# Antibody Fv mutations against RQC P-site tRNA stabilizing factor

A glutamate on a β-strand, with basic and hydrophobic side chains nearby, marks this site on RQC P-site tRNA stabilizing factor. All structures and binding outcomes here are computed predictions, not laboratory measurements.

Target: MNKGIFKQNEICYNQTMRLDKFLKVSRLIKRRPVAKEVADKGRIKINGKLAKSSSDVKFNDTIEIRFGNKIVEVRVAELKEFTRKEDADKMYEMISETRITEEVE

Starting Fv: VH: EVQLVQSGAEVKKPGSSVKVSCKASGGTSSLGALSWVRQAPGQGLEWMGVIIGPRGTTNYAQKFQGRVTITADESTSTAYMELSSLRSEDTAVYYCARRVPGPTYFGSWGQGTLVTVSS VL: NFMLTQPHSVSESPGKTVTISCTRSSGSIESNHVQWYQQRPGSAPTTVIYENSNRPSGVPDRFSGSIDSSSNSASLTISGLKTEDEADYYCQSMDYGVFAMVFGGGTKLTVL

In silico complex, binder last:
Amino acid sequence: MNKGIFKQNEICYNQTMRLDKFLKVSRLIKRRPVAKEVADKGRIKINGKLAKSSSDVKFNDTIEIRFGNKIVEVRVAELKEFTRKEDADKMYEMISETRITEEVE
Amino acid sequence: EVQLVQSGAEVKKPGSSVKVSCKASGGTSSLGALSWVRQAPGQGLEWMGVIIGPRGTTNYAQKFQGRVTITADESTSTAYMELSSLRSEDTAVYYCARRVPGPTYFGSWGQGTLVTVSS
Amino acid sequence: NFMLTQPHSVSESPGKTVTISCTRSSGSIESNHVQWYQQRPGSAPTTVIYENSNRPSGVPDRFSGSIDSSSNSASLTISGLKTEDEADYYCQSMDYGVFAMVFGGGTKLTVL
Repeated sequence: MNKGIFKQNEICYNQTMRLDKFLKVSRLIKRRPVAKEVADKGRIKINGKLAKSSSDVKFNDTIEIRFGNKIVEVRVAELKEFTRKEDADKMYEMISETRITEEVE
Repeated sequence: EVQLVQSGAEVKKPGSSVKVSCKASGGTSSLGALSWVRQAPGQGLEWMGVIIGPRGTTNYAQKFQGRVTITADESTSTAYMELSSLRSEDTAVYYCARRVPGPTYFGSWGQGTLVTVSS
Repeated sequence: NFMLTQPHSVSESPGKTVTISCTRSSGSIESNHVQWYQQRPGSAPTTVIYENSNRPSGVPDRFSGSIDSSSNSASLTISGLKTEDEADYYCQSMDYGVFAMVFGGGTKLTVL
């Protein structure tokens, strides 16, 4: 059993994870190559600063993701290497989701 | 485009409380991050606190910690700010401001609510 | 965690150019996007610049924003000054640690 090995449900405060992996495991972007492409095209910010697929994500970071038709902003709640599909959304707290039809370039 | 409409002006006695509402209208799926900002007569803008997301996580400026309570009702798209133990220096215009990422970043301010605390 | 400092007032003649500064006390000005708000007497603030240099729809192109890493500051520049530009101007950044709006002290612009 390689998840939940510590009994305290406390978040590891020094733990980091690659942005592209976090997006995949949390299922915010289901495929890692897509997560890499979205990040490397300047569509993801961490704490207001443009991020790359290799950027470190830590507990309590704010991530803004610009999809084609919406902008999603989340707060990192958990950093797990693996999750079940039904538990993936526990890795983040939704801050906002804004639908867009035209984007200023 | 989101419009923010606030409750009307209030006159309060020292030691009492005030609760100001801010109703969002227009097409978004959540309130997002909504801040309360006040401005005393002739003074600058002063951030009071924020309520974030559907879970309603709050953070308050230390100056107001213990006196301010920010809440939200997602079913009516309405946020509230309650300030207790009022004193004359709390006389100000109170604004709600909705933060969203993108081209309309902080593009929505309420019209303001004047709260007068009589001496 | 950081403060933004603005001059208390600036003035300039119609048709001229004015620049309002906004200096960050700690950390880099590049770390957090800067917004600029215009506030006329009796009115709510309105956004004239977001994300350092972008104008919302309807804001004239004579309004421009920039940042300068060497002075650790942001600037709002208004060219072709009009009397209707007379207002208070505030810079603002987010403190993402607590999701706080950090405002500058405000600058009263007088158009003489």

Numbering runs sequentially along each chain. Binder residues carry VH or VL, and all others belong to the target, including that glutamate, Glu64. Each trial is compared with the baseline, the best design so far. The first baseline is the starting Fv, which has no reliable predicted placement on the target.

## Trial 1: VH alanine 33 to tyrosine, VL phenylalanine 99 to glutamate

Adding a ring to CDR-H1 and swapping one for an acid in CDR-L3 has a negative predicted effect. Neither design docks reliably, so contacts cannot explain it.

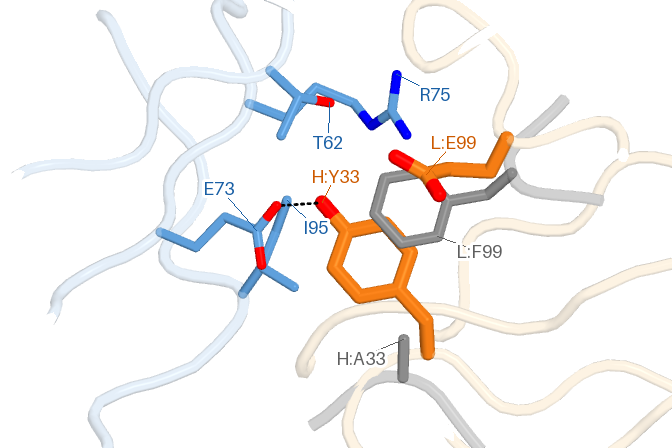
VH alanine 33 to tyrosine and VL phenylalanine 99 to glutamate, with old side chains gray, new ones orange, and target Thr62, Glu73, Arg75 and Ile95 blue. Dashes in these pictures mark polar contacts in a single prediction; the text goes by what most predictions agree on, which may be fewer bonds.

## Trial 2: VH glycine 53 to methionine, VH proline 103 to tyrosine

For these bulkier residues in CDR-H2 and CDR-H3, the predicted effect is negative. Glycine and proline both influence loop shape, but no dependable interface shows whether that matters here.

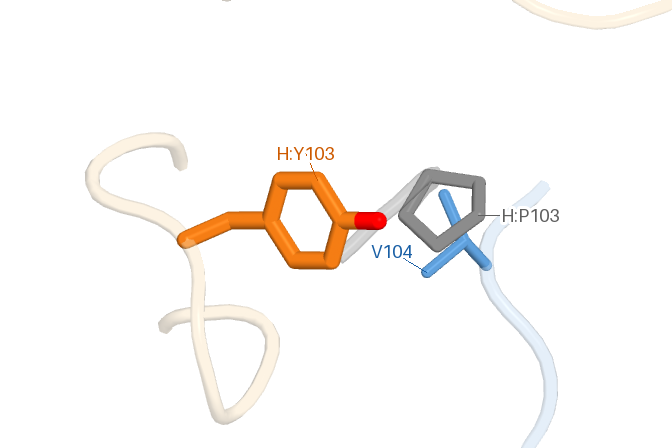
VH proline 103 to tyrosine near target Val104, with the old binder laid onto the new pose.

## Trial 3: VH glycine 32 to tyrosine, VH glycine 102 to serine

Replacing these glycines is predicted to be about neutral, and the baseline stays. Contacts do become discernible: VH Tyr32 in CDR-H1 grazes Ile95, while VH Ser102 in CDR-H3 hydrogen-bonds to Lys45 and, through its backbone, to Glu64.

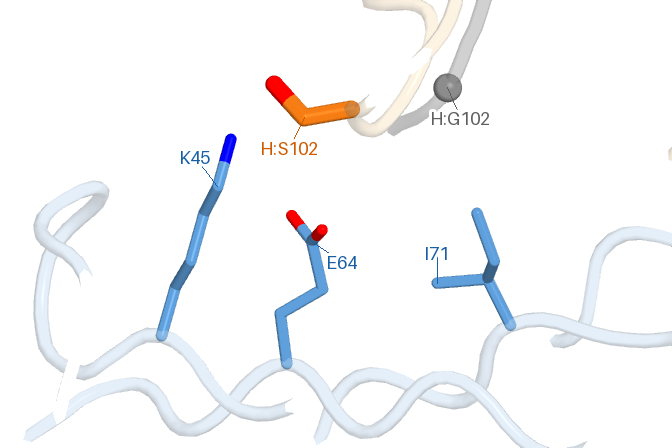
VH glycine 102 to serine, with target Lys45, Glu64 and Ile71.

## Trial 4: VL glutamate 51 to tyrosine, VL tyrosine 96 to serine

The predicted effect of these VL mutations is negative. CDR-L2 loses a charge and CDR-L3 a ring, but placement remains uncertain and the cause unclear.

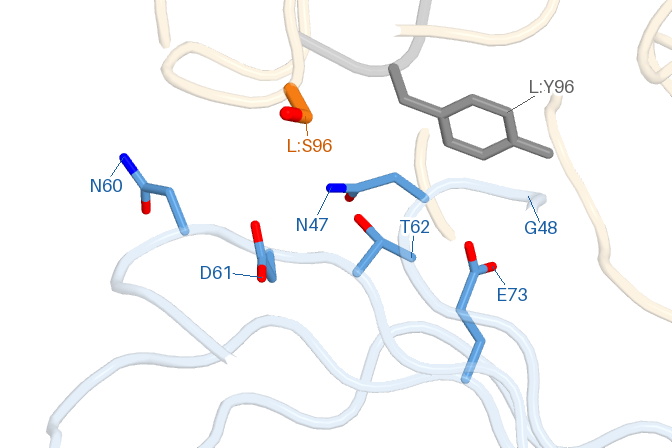
VL tyrosine 96 to serine, with target residues including Asn47, Asn60 and Thr62.

## Trial 5: VH serine 30 to aspartate, VH glycine 53 to asparagine

An acid in CDR-H1 and an amide in CDR-H2 give a negative predicted effect. Both can hydrogen-bond, yet no trustworthy pose offers them partners.

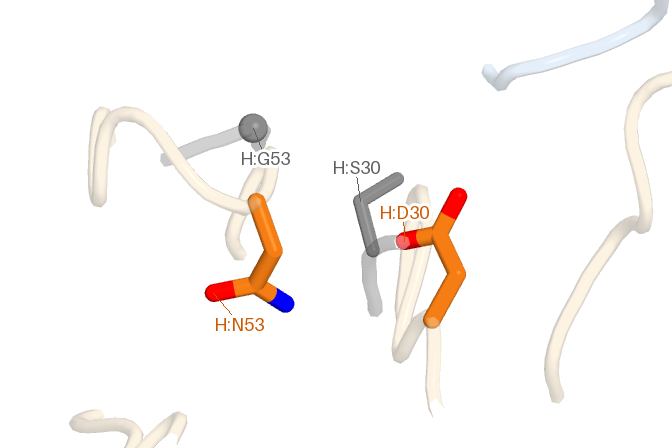
VH serine 30 to aspartate and glycine 53 to asparagine, with the old binder laid onto the new pose and no target residue close enough to draw.

## Trial 6: VH serine 30 to tyrosine, VH glycine 53 to threonine

With hydroxyl-bearing replacements at the same positions, the predicted effect is again negative. The Fv still lacks a settled position.

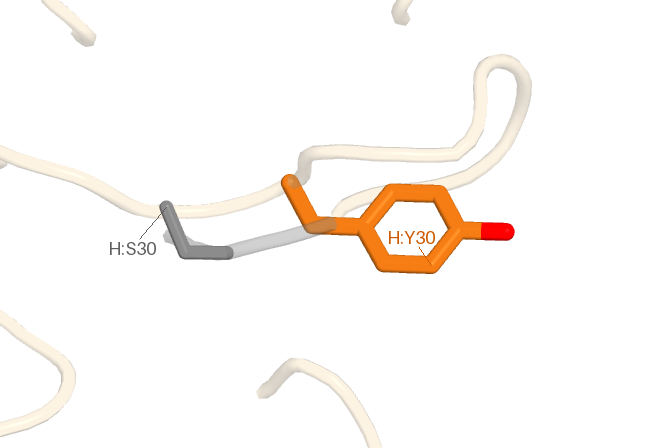
VH serine 30 to tyrosine, with the old binder superposed on the new pose and no target residue within drawing range.

## Trial 7: VH serine 30 to threonine, VL phenylalanine 99 to aspartate

An extra methyl in CDR-H1 and an acid in CDR-L3 have a negative predicted effect. As in trial 1, losing the VL Phe99 ring may cost packing surface, though no reliable contacts confirm this.

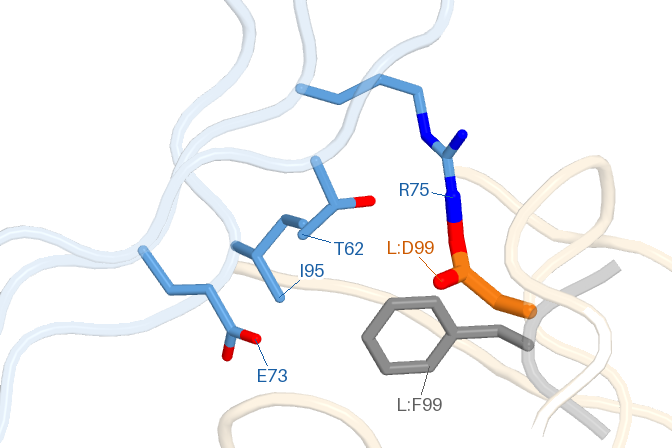
VL phenylalanine 99 to aspartate, with target Thr62, Glu73, Arg75 and Ile95.

## Trial 8: VH serine 29 to alanine, VH serine 30 to isoleucine

Making CDR-H1 more hydrophobic comes out negative in the prediction. Both hydroxyls disappear, but the unresolved docking leaves their role open.

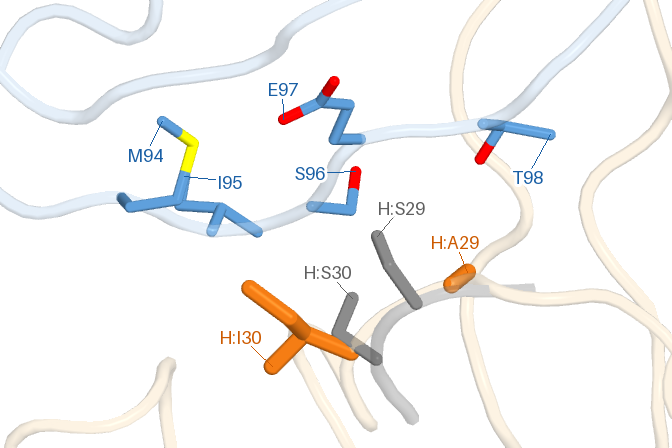
VH serine 29 to alanine and serine 30 to isoleucine, beside target Met94 through Thr98.

## Trial 9: VH glycine 53 to serine, VH arginine 99 to aspartate

A small addition to CDR-H2 and a charge reversal in CDR-H3 yield a negative predicted effect. Aspartate might repel the site's glutamates, a tentative inference without a credible pose.

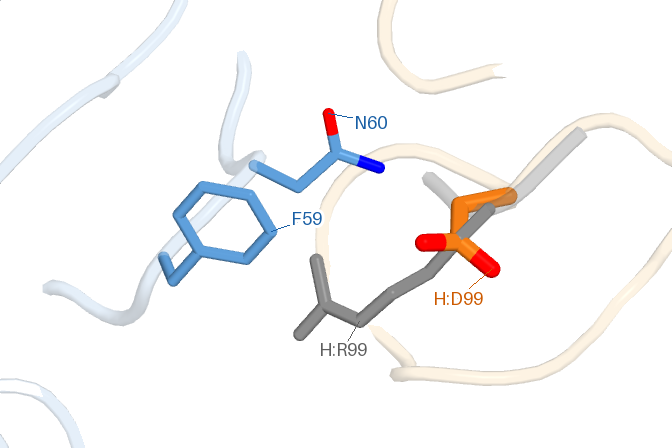
VH arginine 99 to aspartate near target Phe59 and Asn60, with the old binder laid onto the new pose.

## Trial 10: VH serine 30 to threonine, VH glycine 32 to isoleucine

The predicted effect of these β-branched residues in CDR-H1 is negative. They may restrict the loop, but there is no firm interface to inspect. The starting Fv remains the baseline.

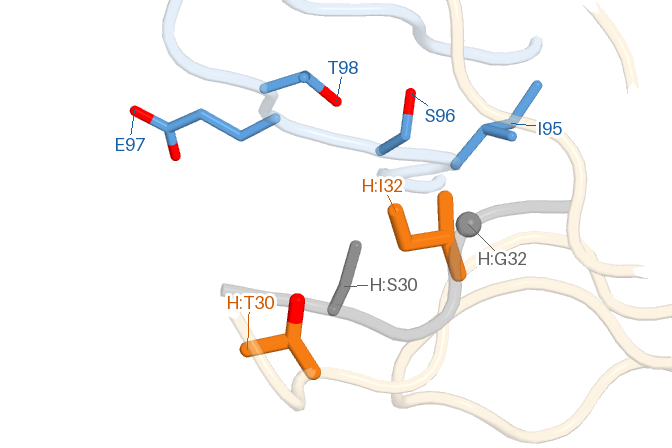
VH serine 30 to threonine and glycine 32 to isoleucine, beside target Ile95 through Thr98.

## Trial 11: VH proline 101 to valine, VH glycine 102 to arginine

These adjacent CDR-H3 mutations have a large positive predicted effect, and both enter the baseline. The previously unplaced Fv now has a defined interface. VH Val101 rests against Glu64, Ile71 and Glu73, while VH Arg102 forms a salt bridge with Glu64 and lies against Ile71.

Covering the hydrophobic Ile71 while pairing with the nearby acid plausibly anchors the loop, although neither mutation can be credited alone. The fit looks imperfect, since the arginine also sits near the positive charge of Lys45.

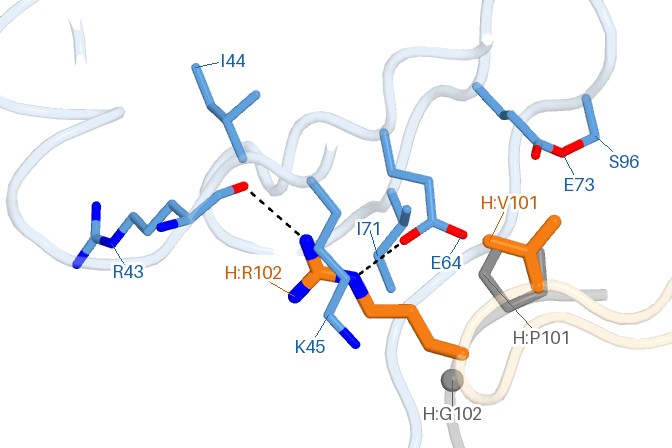
VH proline 101 to valine and glycine 102 to arginine, with target residues including Lys45, Glu64, Ile71 and Glu73.

## Trial 12: VH isoleucine 52 to lysine, VL tyrosine 96 to histidine

For this CDR-H2 and CDR-L3 pair, the predicted effect is strongly negative. In the baseline, VH Ile52 nestles against Glu93 and Ile95, and VL Tyr96 against Asn47 and Thr62. The variant loses its reliable placement, perhaps because a charged lysine or a smaller, more polar ring packs poorly there.

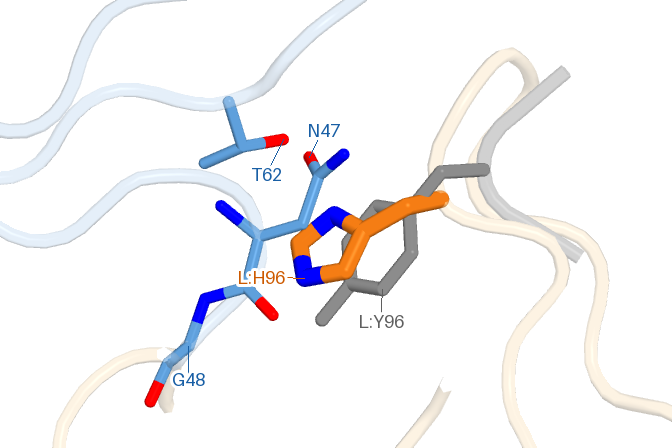
VL tyrosine 96 to histidine, laid onto the earlier pose, with target Asn47, Gly48 and Thr62.

## Trial 13: VH isoleucine 52 to glutamate, VH valine 101 to histidine

Making both aliphatic positions polar has a large negative predicted effect, and docking becomes uncertain. Glutamate would put like charge near Glu93, and histidine may not fit valine's place among Glu64, Ile71 and Glu73. Either could be responsible.

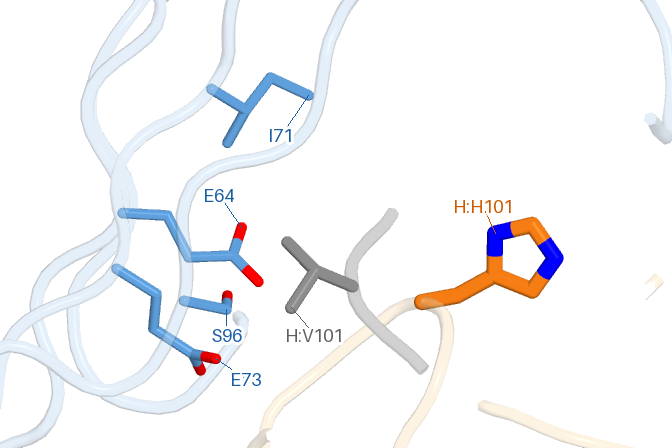
VH valine 101 to histidine, laid onto the earlier pose, with target Glu64, Ile71, Glu73 and Ser96.

## Trial 14: VH glycine 27 to glutamine, VH isoleucine 52 to asparagine

With these amides the predicted effect is strongly negative, so the trial 11 baseline stands. VH Gly27 in CDR-H1 has no persistent contact to lose, whereas VH Ile52 touches Glu93 and Ile95. The pose again becomes unreliable with a polar residue at VH 52, suggesting a need for hydrophobicity, though no trial changes that position alone.

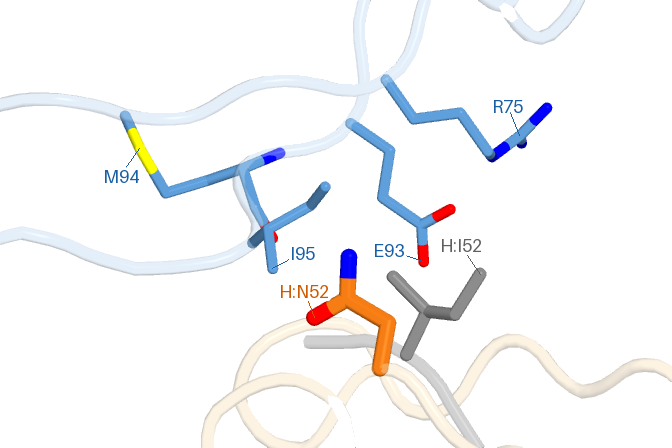
VH isoleucine 52 to asparagine, laid onto the earlier pose, with target Arg75, Glu93, Met94 and Ile95.

## Trial 15: VH arginine 99 to lysine, VH arginine 102 to tryptophan

Replacing these CDR-H3 arginines has a positive predicted effect, and both mutations carry forward. Where VH Arg99 pairs with Glu73 only, VH Lys99 bridges Glu64 and Glu73. VH Trp102 gives up arginine's salt bridge to Glu64 but removes the like charge beside Lys45, spreading across Arg43, Ile44, Lys45, Leu50, Arg66 and Ile71. The pair may divide the work, with lysine supplying charge and tryptophan broad packing.

The pose also shifts. VH Thr28 meets Thr98, VH Thr104 touches Gly48 and hydrogen-bonds to Lys45, and VH Ile52 loses its packing with Glu93.

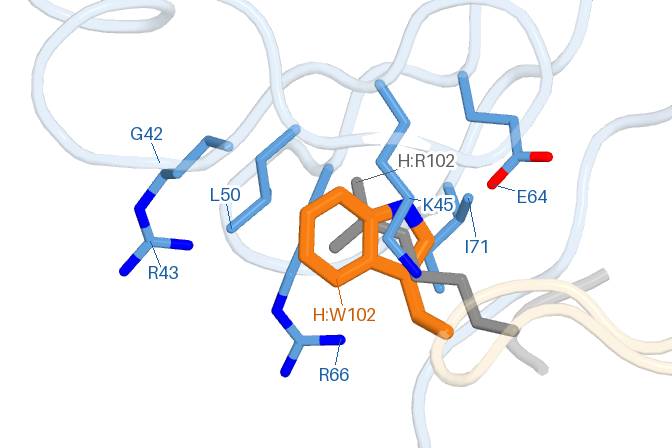
VH arginine 102 to tryptophan, with target residues including Arg43, Lys45, Leu50, Glu64, Arg66 and Ile71.

## Trial 16: VH isoleucine 52 to methionine, VH proline 103 to glycine

The predicted effect of these more flexible residues is positive, and both join the baseline. VH Met52 keeps the Ile95 contact, consistent with a hydrophobic preference. VH Pro103 only brushes Lys45, whereas VH Gly103 makes a backbone hydrogen bond to Glu64, plausibly using the amide hydrogen that proline lacks.

Elsewhere, VH Pro54 meets Met94 and VH Trp102 gains a backbone hydrogen bond to Lys45. VH Val101 trades Glu64 and Glu73 for Thr98, which VH Thr28 releases. The two mutations' contributions cannot be separated.

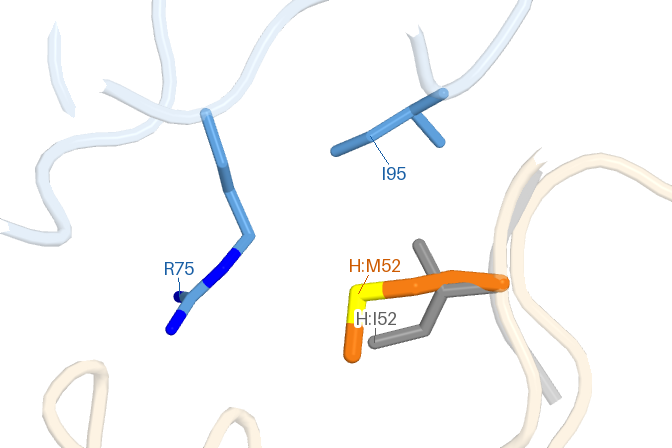
VH isoleucine 52 to methionine, with target Arg75 and Ile95.

## The resulting Fv and what the target wants

The trial 16 design is best overall, with a confidently modelled interface and a large positive predicted effect relative to the start. It carries VH Met52, Lys99, Val101, Trp102 and Gly103, with VL unchanged.

Final Fv: VH: EVQLVQSGAEVKKPGSSVKVSCKASGGTSSLGALSWVRQAPGQGLEWMGVIMGPRGTTNYAQKFQGRVTITADESTSTAYMELSSLRSEDTAVYYCARKVVWGTYFGSWGQGTLVTVSS VL: NFMLTQPHSVSESPGKTVTISCTRSSGSIESNHVQWYQQRPGSAPTTVIYENSNRPSGVPDRFSGSIDSSSNSASLTISGLKTEDEADYYCQSMDYGVFAMVFGGGTKLTVL

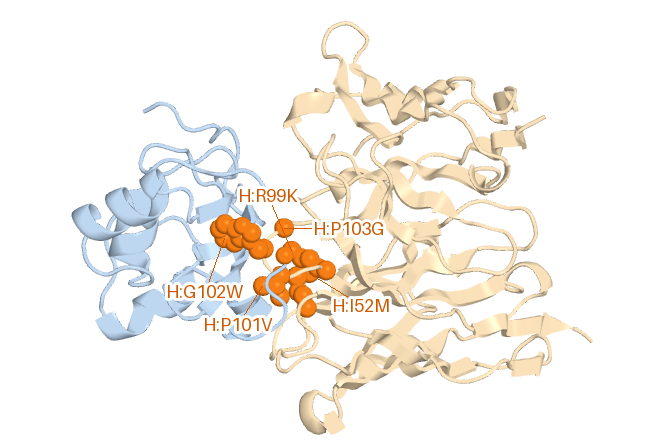
The whole final complex, with the target pale blue, the binder pale orange and side chains that differ from the start as orange spheres.

The predictions favor a CDR-H3 that combines charge, packing and backbone hydrogen bonds around Glu64. That means a cation at VH 99 for Glu64 and Glu73, a compact hydrophobe at VH 101 against Ile71, a broad aromatic at VH 102, and glycine at VH 103. In CDR-H2, they favor a nonpolar VH 52 against Ile95.

Around this modelled core, VH Arg55 and VH Arg98 pair with Glu93 and Glu103 respectively, and VH Thr28 and VH Ser29 hydrogen-bond to Glu102. VL Tyr96 lies against Asn47, and VL Phe99 against Thr62 and Arg75.

The predictions disfavor polar or charged residues at VH 52, histidine at VH 101, acids at VH 99 or VL 99, and serine or histidine at VL 96. No variant altered at VH 30 or VH 53 shows a predicted gain. Because every mutation comes paired with another, each of these preferences remains an inference.